# Reading a minibinder's interface with a DUF5301 protein

The target is a DUF5301 domain-containing protein from Paenibacillus kribbensis.

Target sequence: MGQVNLEEIDTIEIIKSDDNPTNERKITVSDPKEIHQIINEFSQIQLKKSNSSPPSSDSYWITIRSKQERKLGLIILGEKNIVIYKYNSANPKNSIVSYEIISGYNGKLIQNLFK

Starting binder: QNLLSDGGVVTLPYALKNFSKLKAEPVDFDLPPDEYSAKQRRELAKLLAKKDPKAAKDFYEEVKKQ

The predicted pose of the binder on its target:
Amino acid sequence: MGQVNLEEIDTIEIIKSDDNPTNERKITVSDPKEIHQIINEFSQIQLKKSNSSPPSSDSYWITIRSKQERKLGLIILGEKNIVIYKYNSANPKNSIVSYEIISGYNGKLIQNLFK
Amino acid sequence: QNLLSDGGVVTLPYALKNFSKLKAEPVDFDLPPDEYSAKQRRELAKLLAKKDPKAAKDFYEEVKKQ
């Protein structure tokens, strides 16, 4: 049983969080072509288990929805770490795992979404 | 048998599709990013990243009381 079917994603919401609250930005991506582009770019990201707390002032908070329900949350911290949060609408509880990014993260992709 | 990627490295799509195999820690709190201020998001992100889910739950409960 799969956890999330990436081809059934209908919405990606992204909050760019920053130390200066006037720099906060929020976008919602609902165009299937744009969703597929984002997922395809994310497919290059390689992760390993995190061994340390990241230094962080900036973060991206990404909510992935399928059939209008929140399925996954991704928190990208300073281009160094990703925290993955899985929503469960029923028991058992939601769950979380933390990773360090080792390669494949394209910071310009994320920045360009907020042009 | 499920085989992890080479050298203990996983890709992001693999992690998302196989979340139950990742030894994820269960948590007893919701994550509604839109309901937090930027300062609250920053504080919560630190707690989540350092793998302190009890502190993150306490933080979530405190924010919910406001």

All structures and binding effects here are computed rather than measured, reflecting how a prediction model judges each interface.

## The central loop and its flanks

What follows from P to D at binder position 32, where a loop proline only grazes target R70?

The modelled interface improves, and this candidate becomes the baseline. D32 forms a salt bridge with target R70, so the gain probably comes from pairing opposite charges.

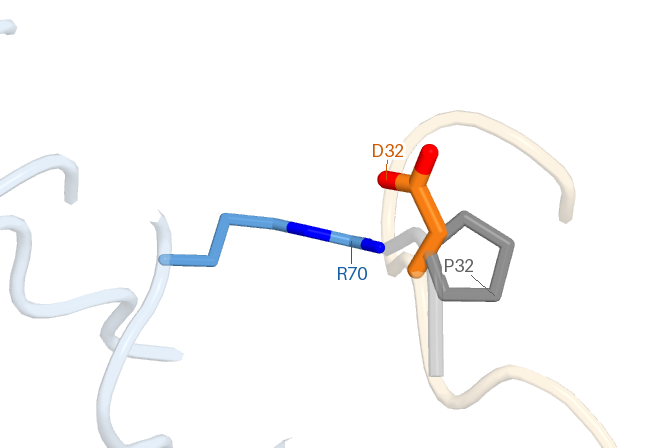
P to D at position 32 beside target R70, with the old side chain gray, the new one orange and the target blue. Only one of the repeated predictions is pictured each time, with dashes for its possible hydrogen bonds; some don't hold up in repeat predictions, and the text doesn't count them.

Binder L31 rests against target Y85 and N94, P33 against I15 and W61, while binder R42 pairs with D19 and D58, and K50 brushes P54. How does a candidate fare with L to Y at position 31, P to F at 33, R to E at 42 and K to R at 50?

The modelled interface deteriorates sharply, and the baseline stays. The binder cannot be placed reliably, so loop crowding and repulsion between acids are only possibilities.

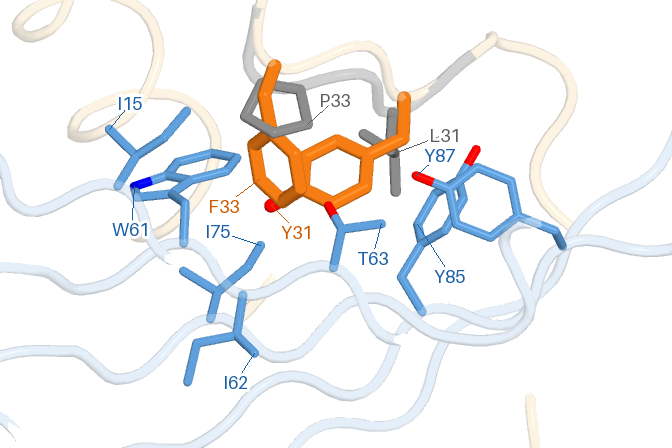
L to Y at position 31 and P to F at 33, with target I15, W61 and Y85.

Binder G8 and K23 hardly reach the target, whereas D30 pairs with target R70 and L48 meets target V83 and I96. What about G to D at position 8, K to L at 23, D to E at 30 and L to Y at 48?

A large deterioration in the modelled interface rules these out. Y48 keeps the same partners, but E30 trades its salt bridge for contact with target Y87, one possible cost.

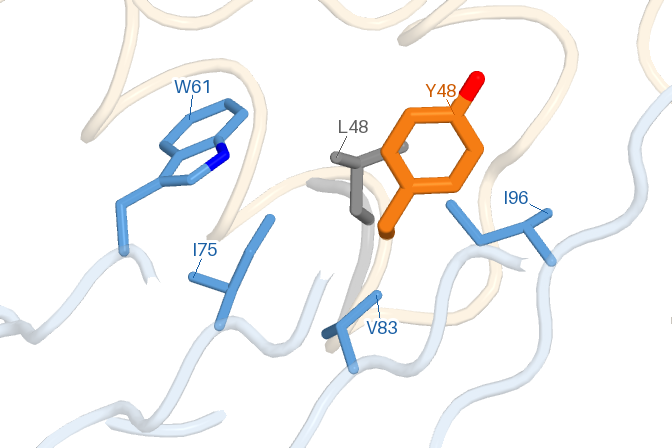
L to Y at position 48, near target V83 and I96.

In the binder's loops, L3 has no lasting partner and A24 touches target S95. What comes of L to F at position 3 and A to P at 24?

The modelled interface is essentially unchanged, so the baseline stands. Fittingly, F3 finds no partner and P24 still touches target S95.

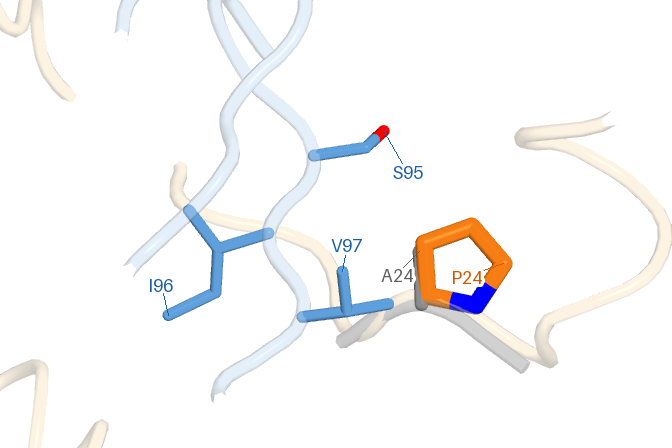
A to P at position 24, beside target S95, I96 and V97.

## The helices and adjoining loops

Binder V9 touches target I102, V10 lies on L47 and Y99, D30 pairs with R70, and A49 sits against P54 and L77. What happens with V to L at position 9, V to F at 10, D to V at 30 and A to L at 49?

The modelled interface deteriorates, and none is kept. V30 cannot form a salt bridge, and L49 loses alanine's backbone hydrogen bond to target S98; either loss may matter.

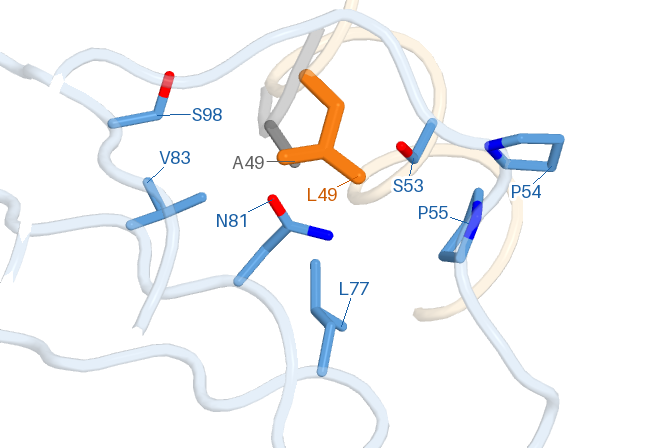
A to L at position 49, among target P54, P55, L77 and S98.

F19, in the binder's first helix, nestles among target I84, Y85, K86, S95, I96 and V97. What does F to Y at position 19 do?

The modelled interface deteriorates, so F19 stays. Tyrosine adds hydrogen bonds to target S95 and I96 but loses Y85. Those bonds may not repay the cost of stripping water from its hydroxyl.

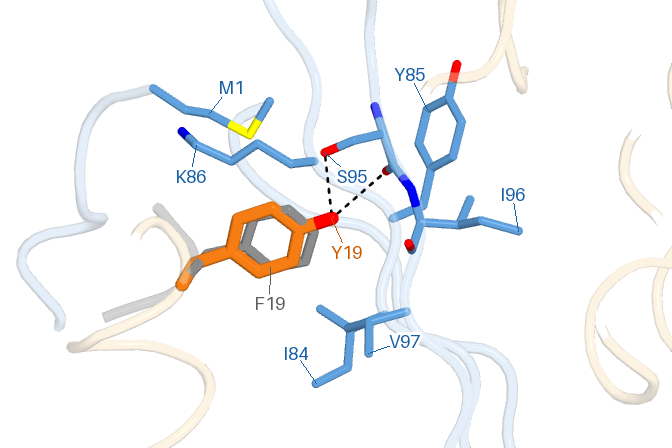
F to Y at position 19, with target I84, Y85, S95 and I96.

Binder K17 touches target L6, A49 meets target P54, L77 and S98, and binder F29 and A38 make only glancing contacts. How about K to Y at position 17, F to Y at 29, A to L at 38 and A to V at 49?

This candidate is dropped, as the modelled interface deteriorates greatly. Although Y29 gains backbone hydrogen bonds, V49 loses the one to target S98. Position 49 may have little room, but its effect is not isolated.

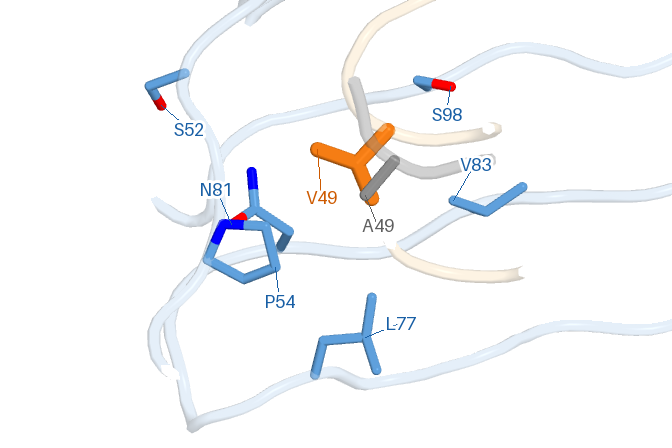
A to V at position 49, near target P54, N81, V83 and S98.

Binder L12 lies on target F42, I45, L47 and I84, L22 on V97, and A45 on W61 and L77, while binder K46 skims S56. What results from L to M at position 12, L to A at 22, A to L at 45 and K to R at 46?

The modelled interface deteriorates, leaving the baseline in place. M12 and L45 exchange some hydrophobic partners, and binder R41 loses its hydrogen bond to target S17. No single cause stands out.

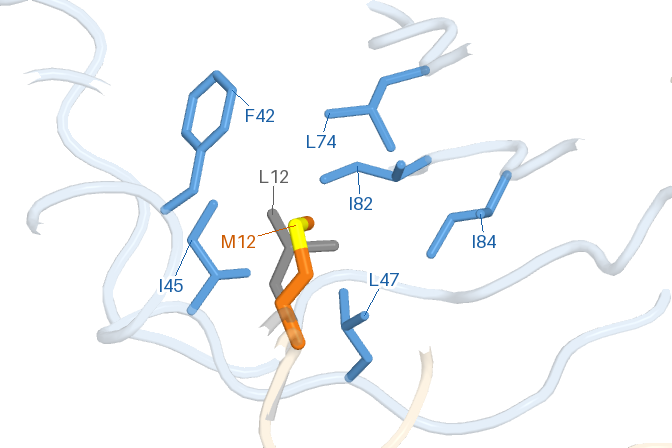
L to M at position 12, among target F42, I45, L47 and I84.

Binder K17 touches target L6, R42 pairs with D19 and D58, A45 meets W61 and L77, and K46 skims S56. How does the binder take K to V at position 17, R to Y at 42, A to T at 45 and K to W at 46?

Its modelled interface deteriorates, and the set is discarded. Y42 forfeits both salt bridges and T45 leaves target W61, plausibly outweighing W46's new contact with target P55.

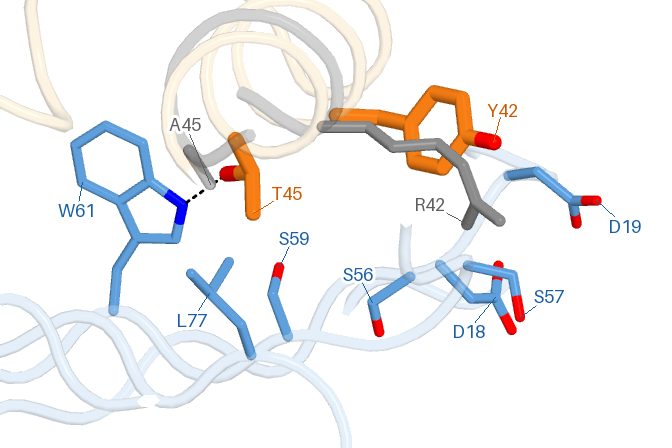
R to Y at position 42 and A to T at 45, with target D19, W61 and L77.

## The loop beside the target's aromatic patch

Binder L3 has no steady partner, while L31 leans on target Y85 and N94. What is the effect of L to F at position 3 with L to N at 31?

The modelled interface deteriorates severely, and neither is retained. N31 touches target W61 and Y85, but a polar amide probably suits these rings poorly. Since F3 appears harmless in an earlier candidate, N31 is the likelier cause.

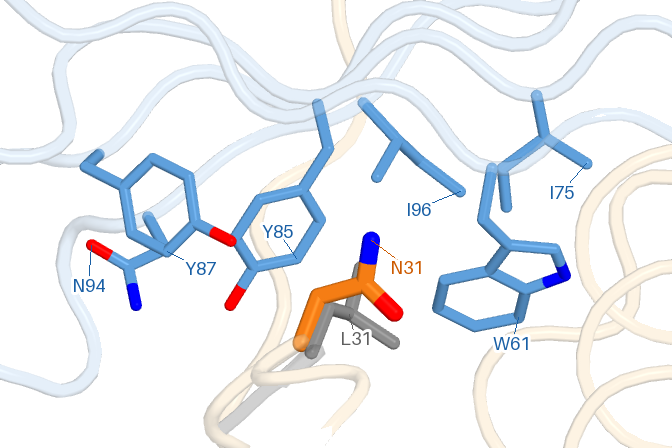
L to N at position 31, beside target W61, Y85 and Y87.

Binder V10 contacts target L47 and Y99, A15 grazes I84 and Y99, P33 covers I15 and W61, and A49 meets P54 and L77. What follows V to I at position 10, A to S at 15, P to R at 33 and A to R at 49?

The modelled interface deteriorates steeply, so the baseline holds. No trustworthy placement emerges to explain why, though long, charged arginines may fit badly at two largely nonpolar sites.

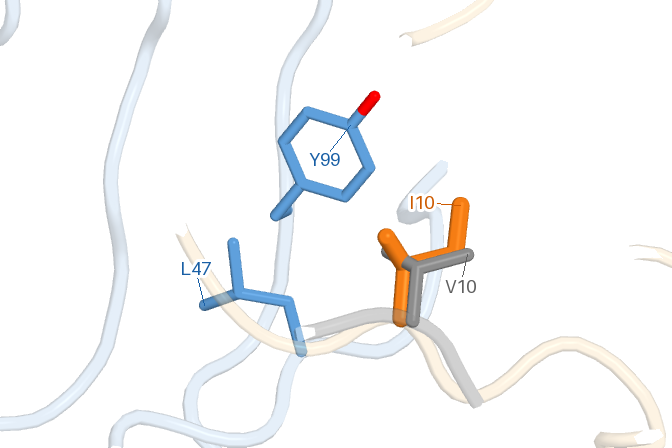
V to I at position 10, with target L47 and Y99.

## The outer helices

S20, in the binder's first helix, brushes target G2, and P53, in its third, lacks a stable contact. What do S to D at position 20 and P to Y at 53 bring?

The modelled interface improves, and both join the baseline. D20 pairs with target K86 and hydrogen-bonds to the backbone of G2, while Y53 reaches target I96. Either replacement could supply the gain.

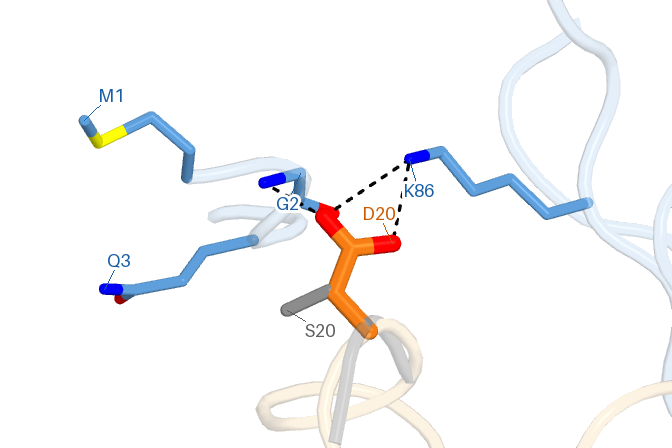
S to D at position 20, near target G2 and K86.

## The strand, nearby loops and helix contacts

Binder E25 bonds to target I96 through the backbone, L31 leans on Y85, D34 pairs with K26, and R41 engages I15, S17, E24 and W61. What about E to I at position 25, L to G at 31, D to F at 34 and R to Q at 41?

The modelled interface deteriorates markedly, and the candidate is rejected. F34 reaches the target's aromatic patch, but the salt bridges at 34 and 41 vanish along with leucine's packing, probably too high a price.

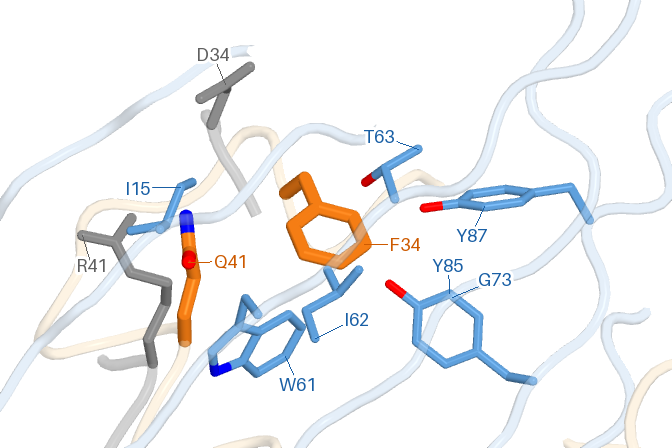
D to F at position 34 and R to Q at 41, with target I15, W61, Y85 and Y87.

Binder V10 contacts target L47 and Y99, K23 grazes K49 and V97, A24 meets S95 and I96, and K46 touches S56. How does a candidate do with V to I at position 10, K to P at 23, A to P at 24 and K to V at 46?

The modelled interface improves, making this the baseline. None of the four gains a partner, so their contacts offer little explanation. The adjacent prolines may stiffen the approach to the binder's strand, where P26 now meets target K93 and V27 meets target Y85.

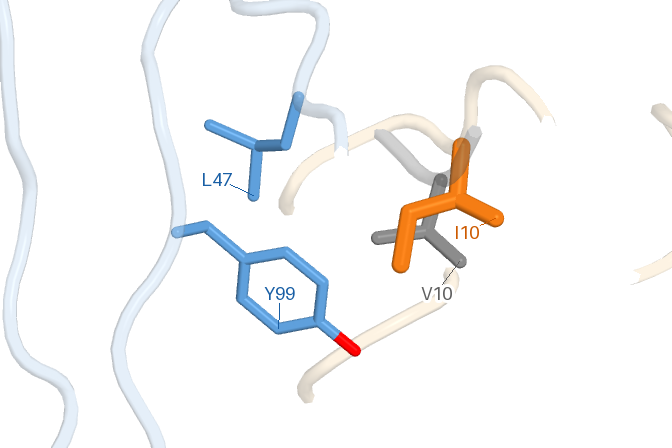
V to I at position 10, beside target L47 and Y99.

Binder V27 lies against target Y85 and I96 and shares a backbone hydrogen bond with N94. What does V to P at position 27 change?

The modelled interface deteriorates, and V27 remains. P27 merely brushes target I96. Proline lacks a backbone NH, which likely disrupts the strand pairing.

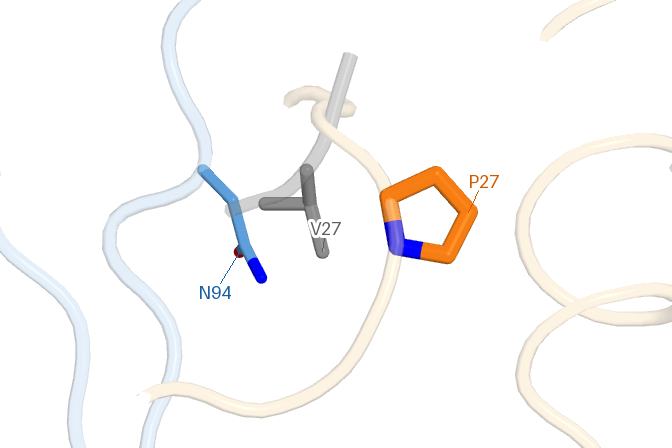
V to P at position 27 near target N94, with the old binder overlaid on the new pose.

Next door, binder P26 touches target K93. What comes of P to S at position 26?

The modelled interface holds about level, and the baseline is retained. S26 also touches target K93, suggesting that the ring is dispensable.

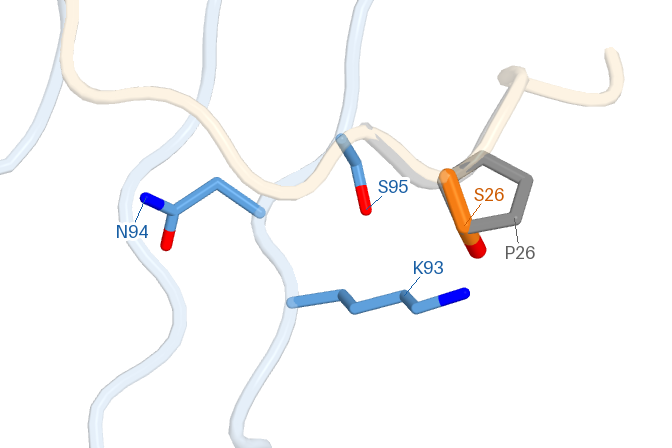
P to S at position 26, with target K93, N94 and S95.

R42, in the binder's second helix, pairs with target D19 and D58. How does R to K at position 42 fare?

Little changes in the modelled interface, and R42 stays. Lysine keeps the salt bridge to target D19 but not D58, so a positive charge may be the main requirement.

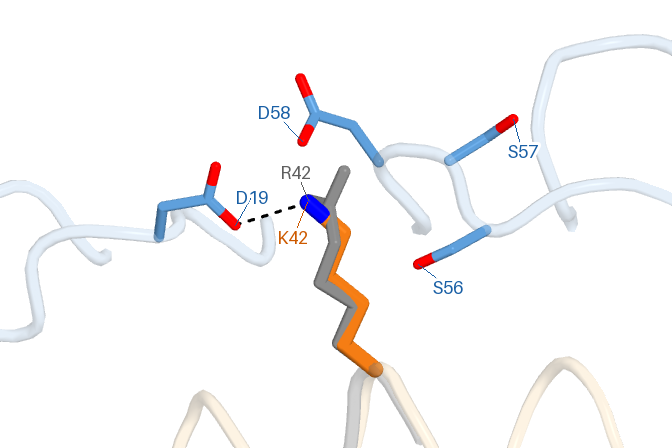
R to K at position 42, near target D19 and D58.

Binder F19 spans target I84, K86 and S95 through V97, while binder P24, E25 and P26 meet target S95, I96 and K93 respectively. What follows F to I at position 19, P to L at 24, E to D at 25 and P to A at 26?

The modelled interface deteriorates, and none carries forward. D25 preserves the backbone bond, but I19 reaches only target L72 and K86. Losing the ring's broad contact may contribute.

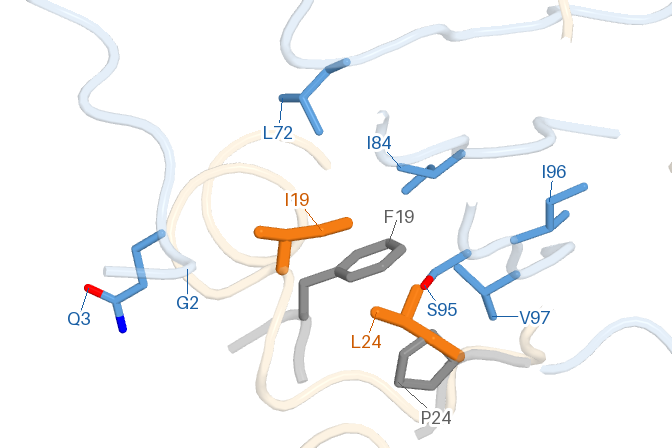
F to I at position 19 and P to L at 24, with target L72, I84, S95 and V97.

## The whole interface

The best design carries I10, D20, P23, P24, D32, V46 and Y53, and its modelled interface is confidently predicted and greatly improved over the start.

Final binder: QNLLSDGGVITLPYALKNFDKLPPEPVDFDLDPDEYSAKQRRELAVLLAKKDYKAAKDFYEEVKKQ

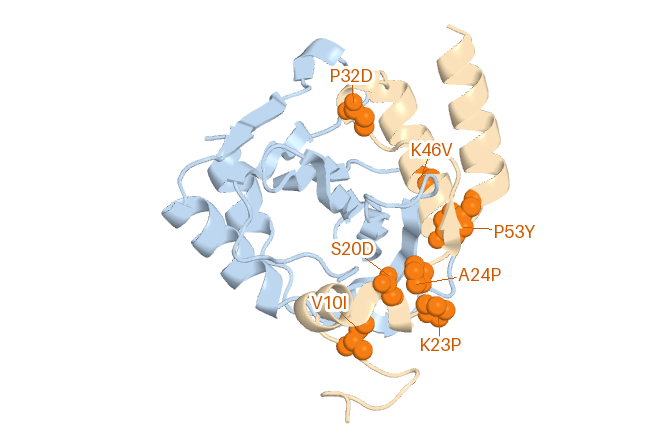
The final complex, with the target pale blue, the binder pale orange and side chains that differ from the start as orange spheres.

The predictions favor hydrophobic binder residues on the target's nonpolar patches: L12 against target F42 and I45, F19 against I84 and V97, L31 and P33 around W61, and L48 and Y53 on I96. Binder positions 10, 12, 25 and 27 add backbone hydrogen bonds.

Around these, they favor complementary charges: binder D20 with target K86, D30 and D32 with target R70, R41 with target E24, and arginine or lysine at 42 with target D19.

They disfavor tyrosine at binder position 19, proline at 27 and probably a polar residue at 31. Less certainly, because those replacements come in groups, they argue against enlarging binder A45 or A49 and against giving up existing salt bridges.